# Nanobody design review: a Uma2 family endonuclease from Cyanophyceae

Target endonuclease, possibly a single domain of the protein: MQSIIQNPDSVKLIVEVVSTNWRDDYYNKLRDYEEMGIEEYWILDYAALGARKFIGNPKQPTIFVCHLVDGEYQMTSFTGNSPIVSPTFPQFNLSAQEIFDLAL

Starting nanobody (VHH): QVQLVESGGGLVQAGDSLRLSCAASGRTGLIMIMGWFRQAPGKERERVASIIISDGSTDYADSVKGRFTISRDNAKRTLYLQMNTLKPEDTAVYYCAALWFPGGIYWGQGTQVTVSS

The site was largely hydrophobic. In the starting model, binder I33, F37, R47 and S50 gathered around the target's C-terminal L102, A103 and L104. Binder M32, I52 and F101 covered strand residues L13, V15, V17 and W42 and nearby Y46 of the target, while CDR3 also met target F89, F92, L94 and I99. Numbering is sequential along each chain and follows no antibody scheme.

All structures and outcomes here came from computation, and none was measured in an experiment. Each design was made from, and compared with, the best design so far.

## 1. I52Y and F101I

Together, I52Y in CDR2 and F101I in CDR3 were predicted to impair binding severely. Binder I52 had packed against target V17 and Y46, and F101 against target L13, W42 and F92. The variant had no reliable pose, and neither replacement could be blamed individually.

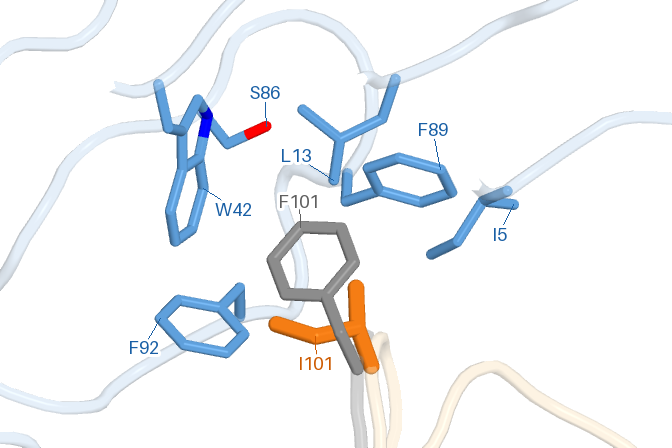
F101I near target L13, W42 and F92, with the old side chain gray, the new one orange and target residues blue. The close-ups each come from a single predicted structure, whose polar contacts are dashed; the text goes by what most predictions agree on, which may be fewer bonds.

## 2. L30Y and S50K

With L30Y in CDR1 and S50K in CDR2, the modelled interaction got much weaker. Binder L30 had rested on target I4, while S50 had hydrogen-bonded to the backbone of target A103. No dependable complex emerged. A long, charged lysine may not fit the serine's place, though the tyrosine could also have contributed.

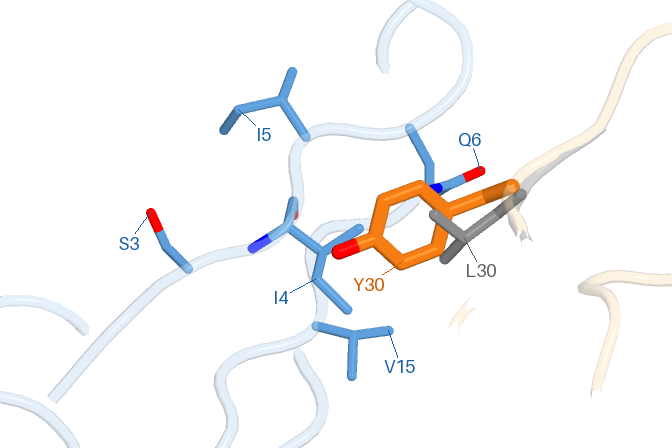
L30Y laid onto the earlier design's pose, near target S3, I4 and I5.

## 3. I52M

The CDR2 replacement I52M left predicted affinity about the same and was not kept. Methionine lay against target V17 and Y46 just as isoleucine had, suggesting that either hydrophobic side chain could cover this patch.

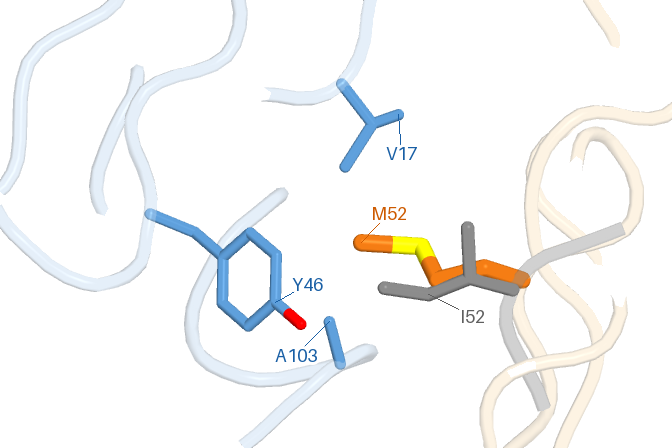
I52M with target V17, Y46 and A103.

## 4. M32S

M32S in CDR1 was expected to enhance affinity, and this became the best design so far. Methionine had packed against target V15, whereas serine only grazed target S3. Elsewhere, binder F101 gained contact with target L44, and binder P102 with target I5. The benefit may therefore have been indirect, with CDR3 settling differently once the methionine was gone.

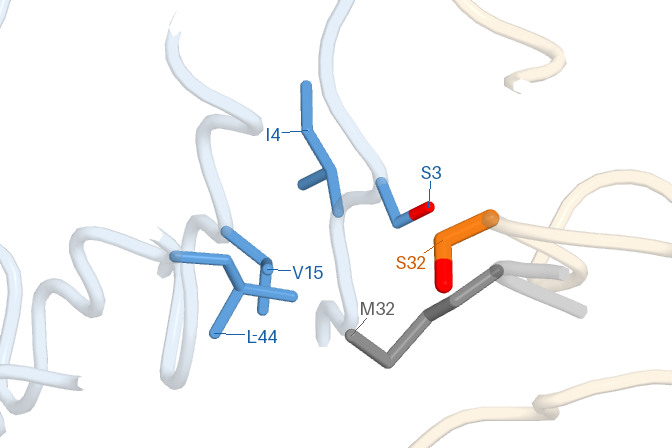
M32S with target S3, I4, V15 and L44.

## 5. L99W

Introducing L99W in CDR3 was predicted to reduce affinity sharply. The binder's leucine had sat against I99 in the target's C-terminal helix, and the tryptophan variant could not be placed with confidence. The indole ring was probably too bulky for this space, despite the hydrophobic surroundings.

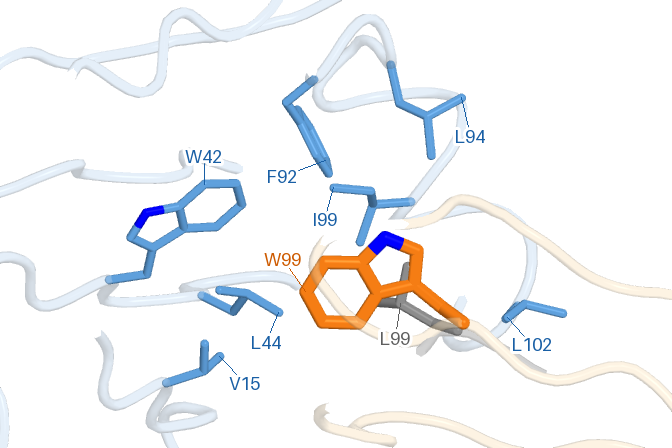
L99W among target W42, F92, I99 and L102.

## 6. L30S and S32Y

The CDR1 pair L30S and S32Y was predicted to improve binding, and both were carried forward. Binder Y32 packed against target V15 and V17, in place of serine's glancing contact with target S3. Binder S30 made no lasting contact where leucine had met target I4 and I5. Binder S54 and P102 also lost their contacts with target M1 and I5, respectively.

Covering the strand valines with a ring plausibly outweighed these losses at the target's N-terminus, but neither replacement was tested alone.

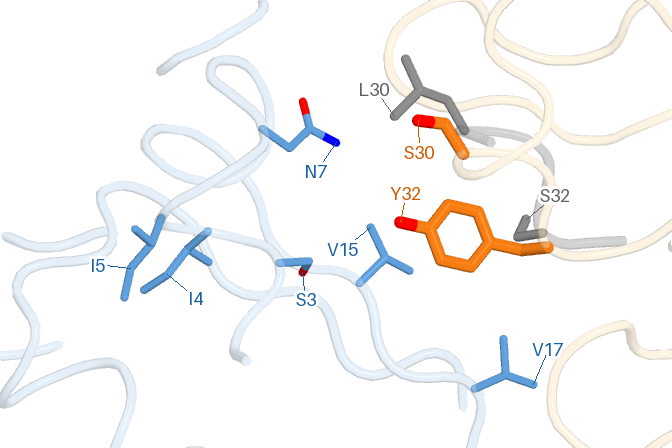
S32Y and L30S with target I4, I5, V15 and V17.

## 7. F101Y

F101Y in CDR3 made the modelled interaction far weaker. Phenylalanine had occupied a hydrophobic pocket formed by target L13, V15, W42, L44 and F92, and tyrosine gave no trustworthy pose. The added hydroxyl may have lacked either room or a hydrogen-bond partner there.

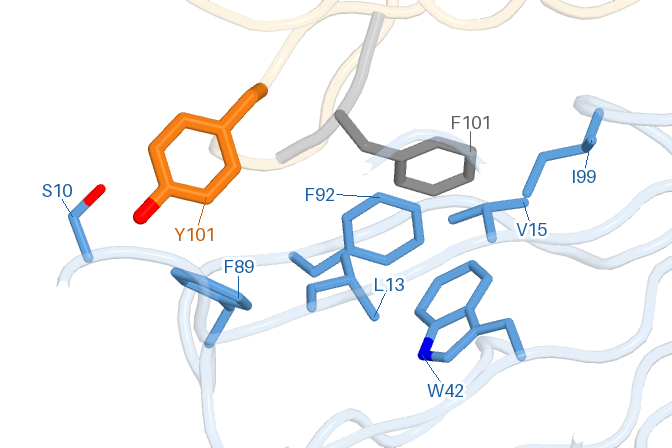
F101Y among target L13, V15, W42 and F92.

## 8. D55Q and P102M

Combining D55Q in CDR2 with P102M in CDR3 was expected to reduce affinity greatly. Binder D55 had only brushed target S19, while P102 had leaned on target F89. The variant's placement was uncertain. Losing proline's rigidity could have loosened CDR3, although its effect was not separated from that of D55Q.

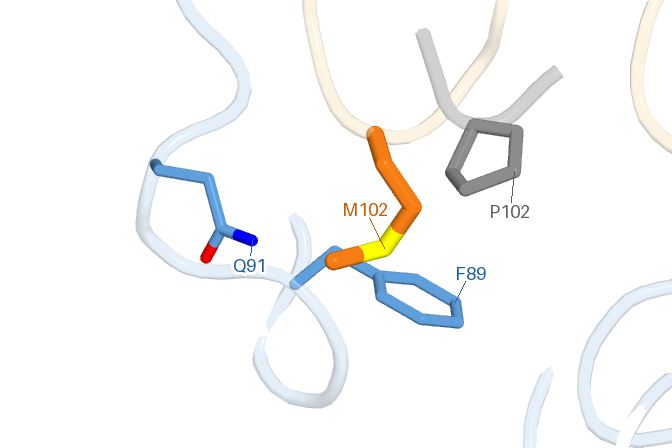
P102M beside target F89 and Q91.

## 9. I33T

After I33T in CDR1, predicted binding was much poorer. Isoleucine had packed against target L102 and A103, and no convincing pose remained with threonine. Both residues are beta-branched, so the loss suggests that this spot needed isoleucine's larger, wholly nonpolar side chain.

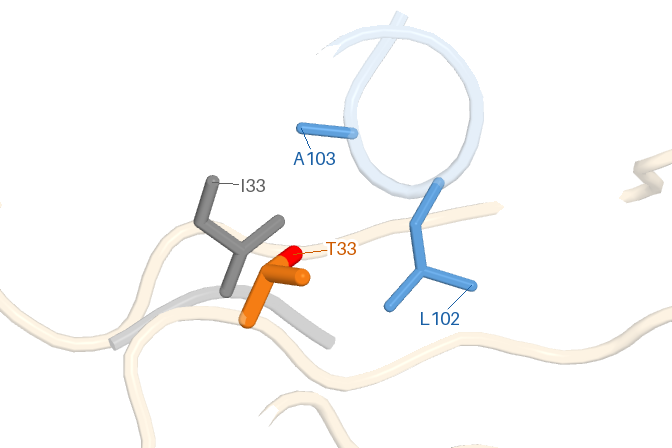
I33T beside target L102 and A103.

## 10. R27Q

R27Q in CDR1 made no appreciable difference to the modelled interaction and was not retained. Arginine had made marginal contact with target N7, and glutamine made none consistently. The positive charge at this peripheral position seemed to contribute little.

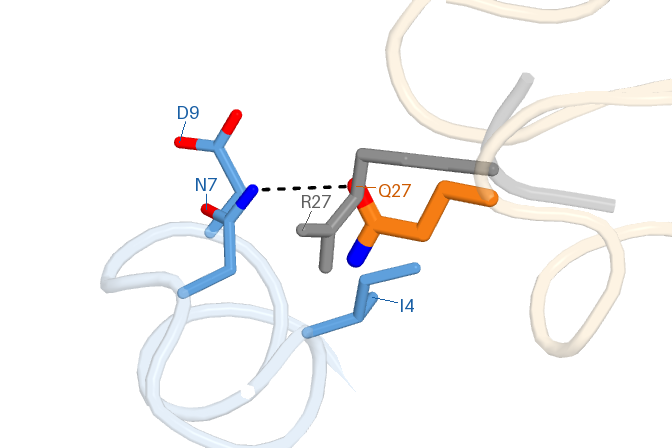
R27Q near target I4, N7 and D9.

## 11. S50W

The replacement S50W in CDR2 was predicted to impair binding badly. Serine had nestled against target A103 and hydrogen-bonded to its backbone, whereas the variant lacked a reliable pose. Tryptophan probably prevented such a close approach to the target's C-terminus.

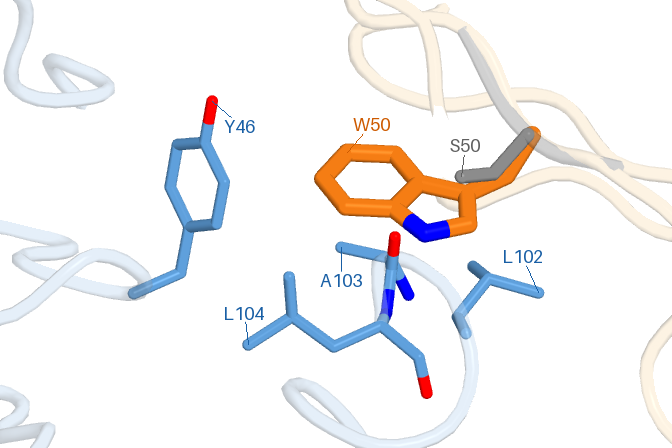
S50W laid onto the earlier design's pose, with target Y46, L102, A103 and L104.

## 12. L99D

With L99D in CDR3, expected affinity fell steeply. The nanobody adopted a different pose, in which aspartate met target A51 and F54 instead of leucine's partner, target I99. The cost of burying a charge likely disfavored the original arrangement. Together with L99W, this suggested that both size and hydrophobicity mattered here.

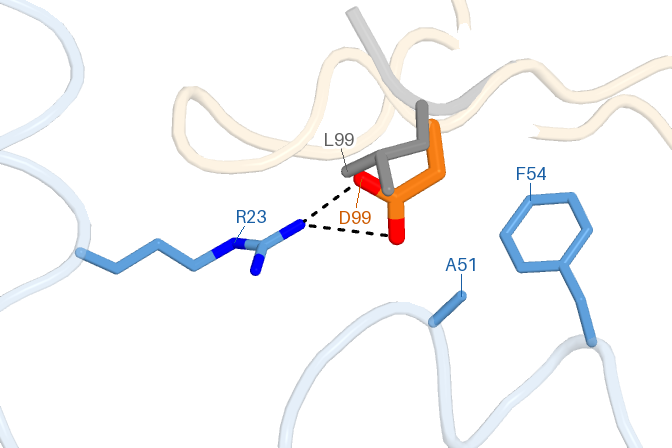
L99D with the old binder laid onto the new pose, near target R23, A51 and F54.

## 13. I52S and A98D

I52S in CDR2 and A98D in CDR3 together weakened the modelled interaction greatly. Binder I52 had covered target V17 and Y46, and A98 had lightly touched target L102. No confident placement was found. Either lost hydrophobic packing or a new charge beside the target's leucine could have been responsible.

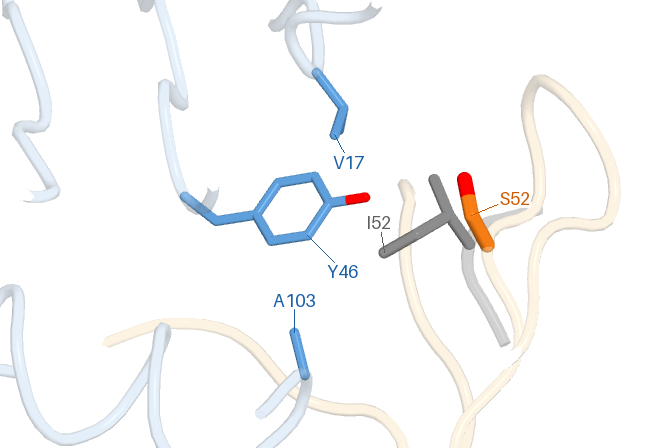
I52S laid onto the earlier design's pose, with target V17, Y46 and A103.

## 14. S50G

S50G in CDR2 was expected to reduce affinity by a large margin. Glycine lost the hydrogen bond to target A103 and only skimmed that residue and target L102. Binder R47 shifted its packing from target A103 to L102 and gained a hydrogen bond to the backbone of target D101, while binder I52 traded target V17 for A103.

Smallness alone therefore seemed insufficient. With lysine and tryptophan also in mind, the likely requirement was a compact side chain able to hydrogen-bond.

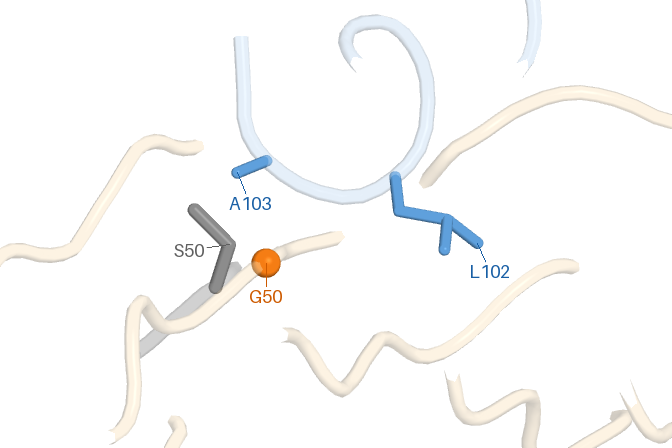
S50G beside target L102 and A103.

## 15. S57V and A97G

Pairing S57V in CDR2 with A97G in CDR3 left predicted binding essentially unchanged, and neither was kept. Before and after, binder positions 57 and 97 only grazed target Y46 and L102, respectively. Binder W107 gained packing against target L102, without evident net benefit.

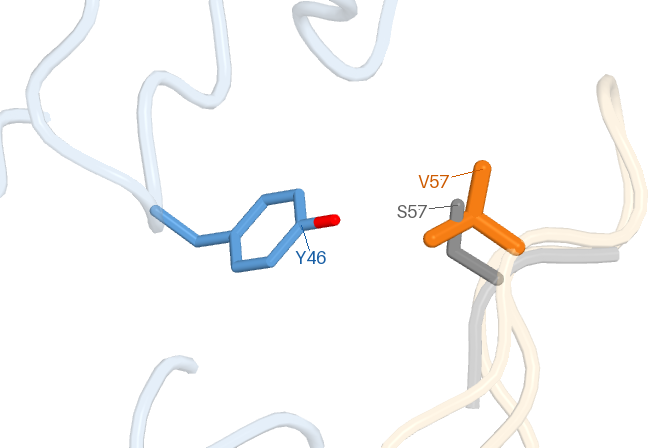
S57V beside target Y46.

## 16. Y32F

Y32F in CDR1 was predicted to impair binding, so tyrosine stayed. Phenylalanine kept the contact with target V15 but exchanged target V17 for S3 and I5, and binder F101 also picked up target I5. The hydroxyl may have helped orient the ring over both valines, although the contacts showed no hydrogen bond to explain this.

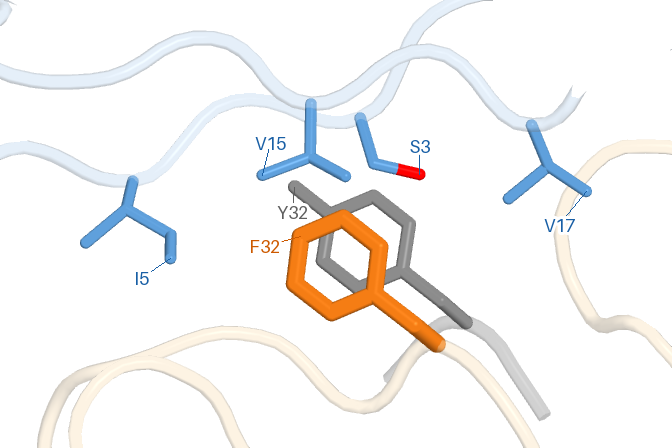
Y32F with target S3, I5, V15 and V17.

## 17. F101L

With F101L in CDR3, the modelled interaction got much stronger, making this the best design so far. Leucine retained packing against target V15, W42 and F92 while giving up target L13 and L44. Binder I105 gained contacts with target E98 and L102.

A smaller nonpolar residue may have let CDR3 sit closer to the target's helix, consistent with the poor result for tyrosine. Isoleucine had been tried only alongside I52Y, so whether its different branching mattered remained open.

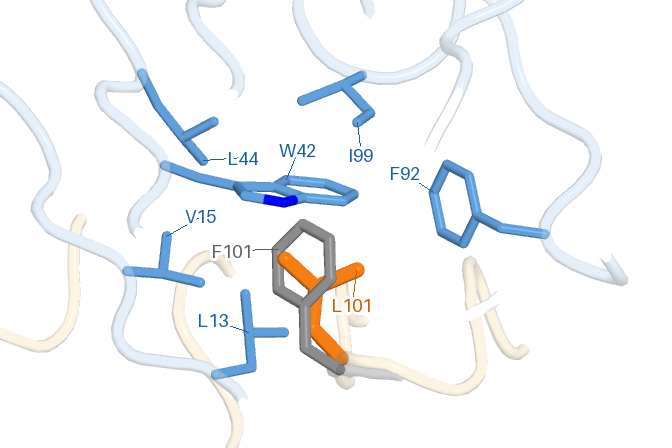
F101L among target L13, V15, W42, L44 and F92.

## 18. A98V and G104F

The CDR3 replacements A98V and G104F were expected to reduce affinity drastically and were not kept. Binder A98 had just reached target L102, and G104 had brushed target F92 and L94. The variant had no dependable pose. Added bulk at either position, or the loss of glycine's backbone freedom, may have distorted the loop.

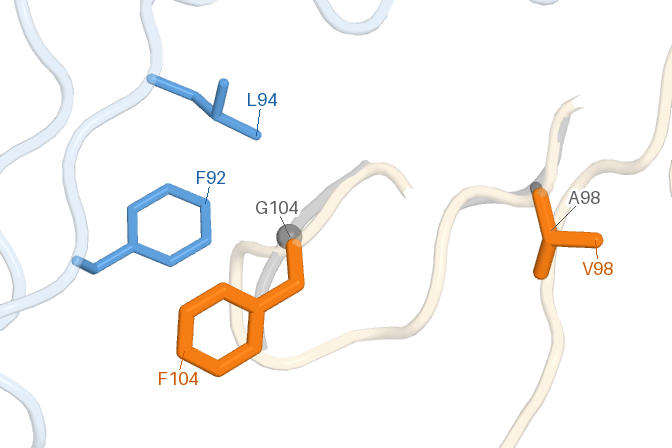
G104F and A98V laid onto the earlier design's pose, near target F92 and L94.

## The final design and what this target wants

Design 17 was the best overall. It carried L30S, M32Y and F101L relative to the start, had a confidently modelled interface, and was predicted to bind far better than the starting nanobody.

Final sequence: QVQLVESGGGLVQAGDSLRLSCAASGRTGSIYIMGWFRQAPGKERERVASIIISDGSTDYADSVKGRFTISRDNAKRTLYLQMNTLKPEDTAVYYCAALWLPGGIYWGQGTQVTVSS

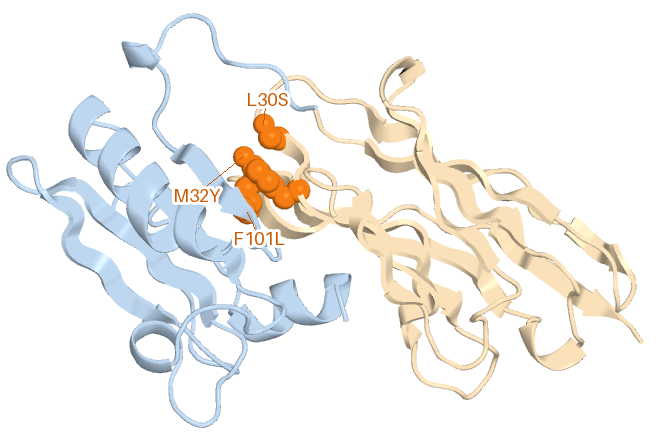
The whole final complex, with the target pale blue, the binder pale orange and side chains that differ from the start as orange spheres.

The predictions favored closely fitted hydrophobic side chains. In CDR3, these were L101 against target V15, W42 and F92, L99 against target I99, P102 against target F89, and I105 against target L94, E98 and L102. Over target V15 and V17, they preferred tyrosine to phenylalanine at binder position 32. At binder position 52, either isoleucine or methionine covered target V17 and Y46.

At the target's C-terminus, the predictions favored the binder's nonpolar I33 and its small S50, hydrogen-bonded to the backbone of target A103. Framework F37 packed against target L102, and framework R47 bonded to the backbone of target L104, though neither was varied.

The predictions argued against tryptophan or aspartate at binder position 99, tyrosine at 101, threonine at 33, and either enlarging or removing the side chain at 50. Changes at binder positions 98, 102 and 104 also warranted caution, although they were tried only in pairs. The replacements tried at binder positions 27, 57 and 97 were tolerated but brought no predicted gain.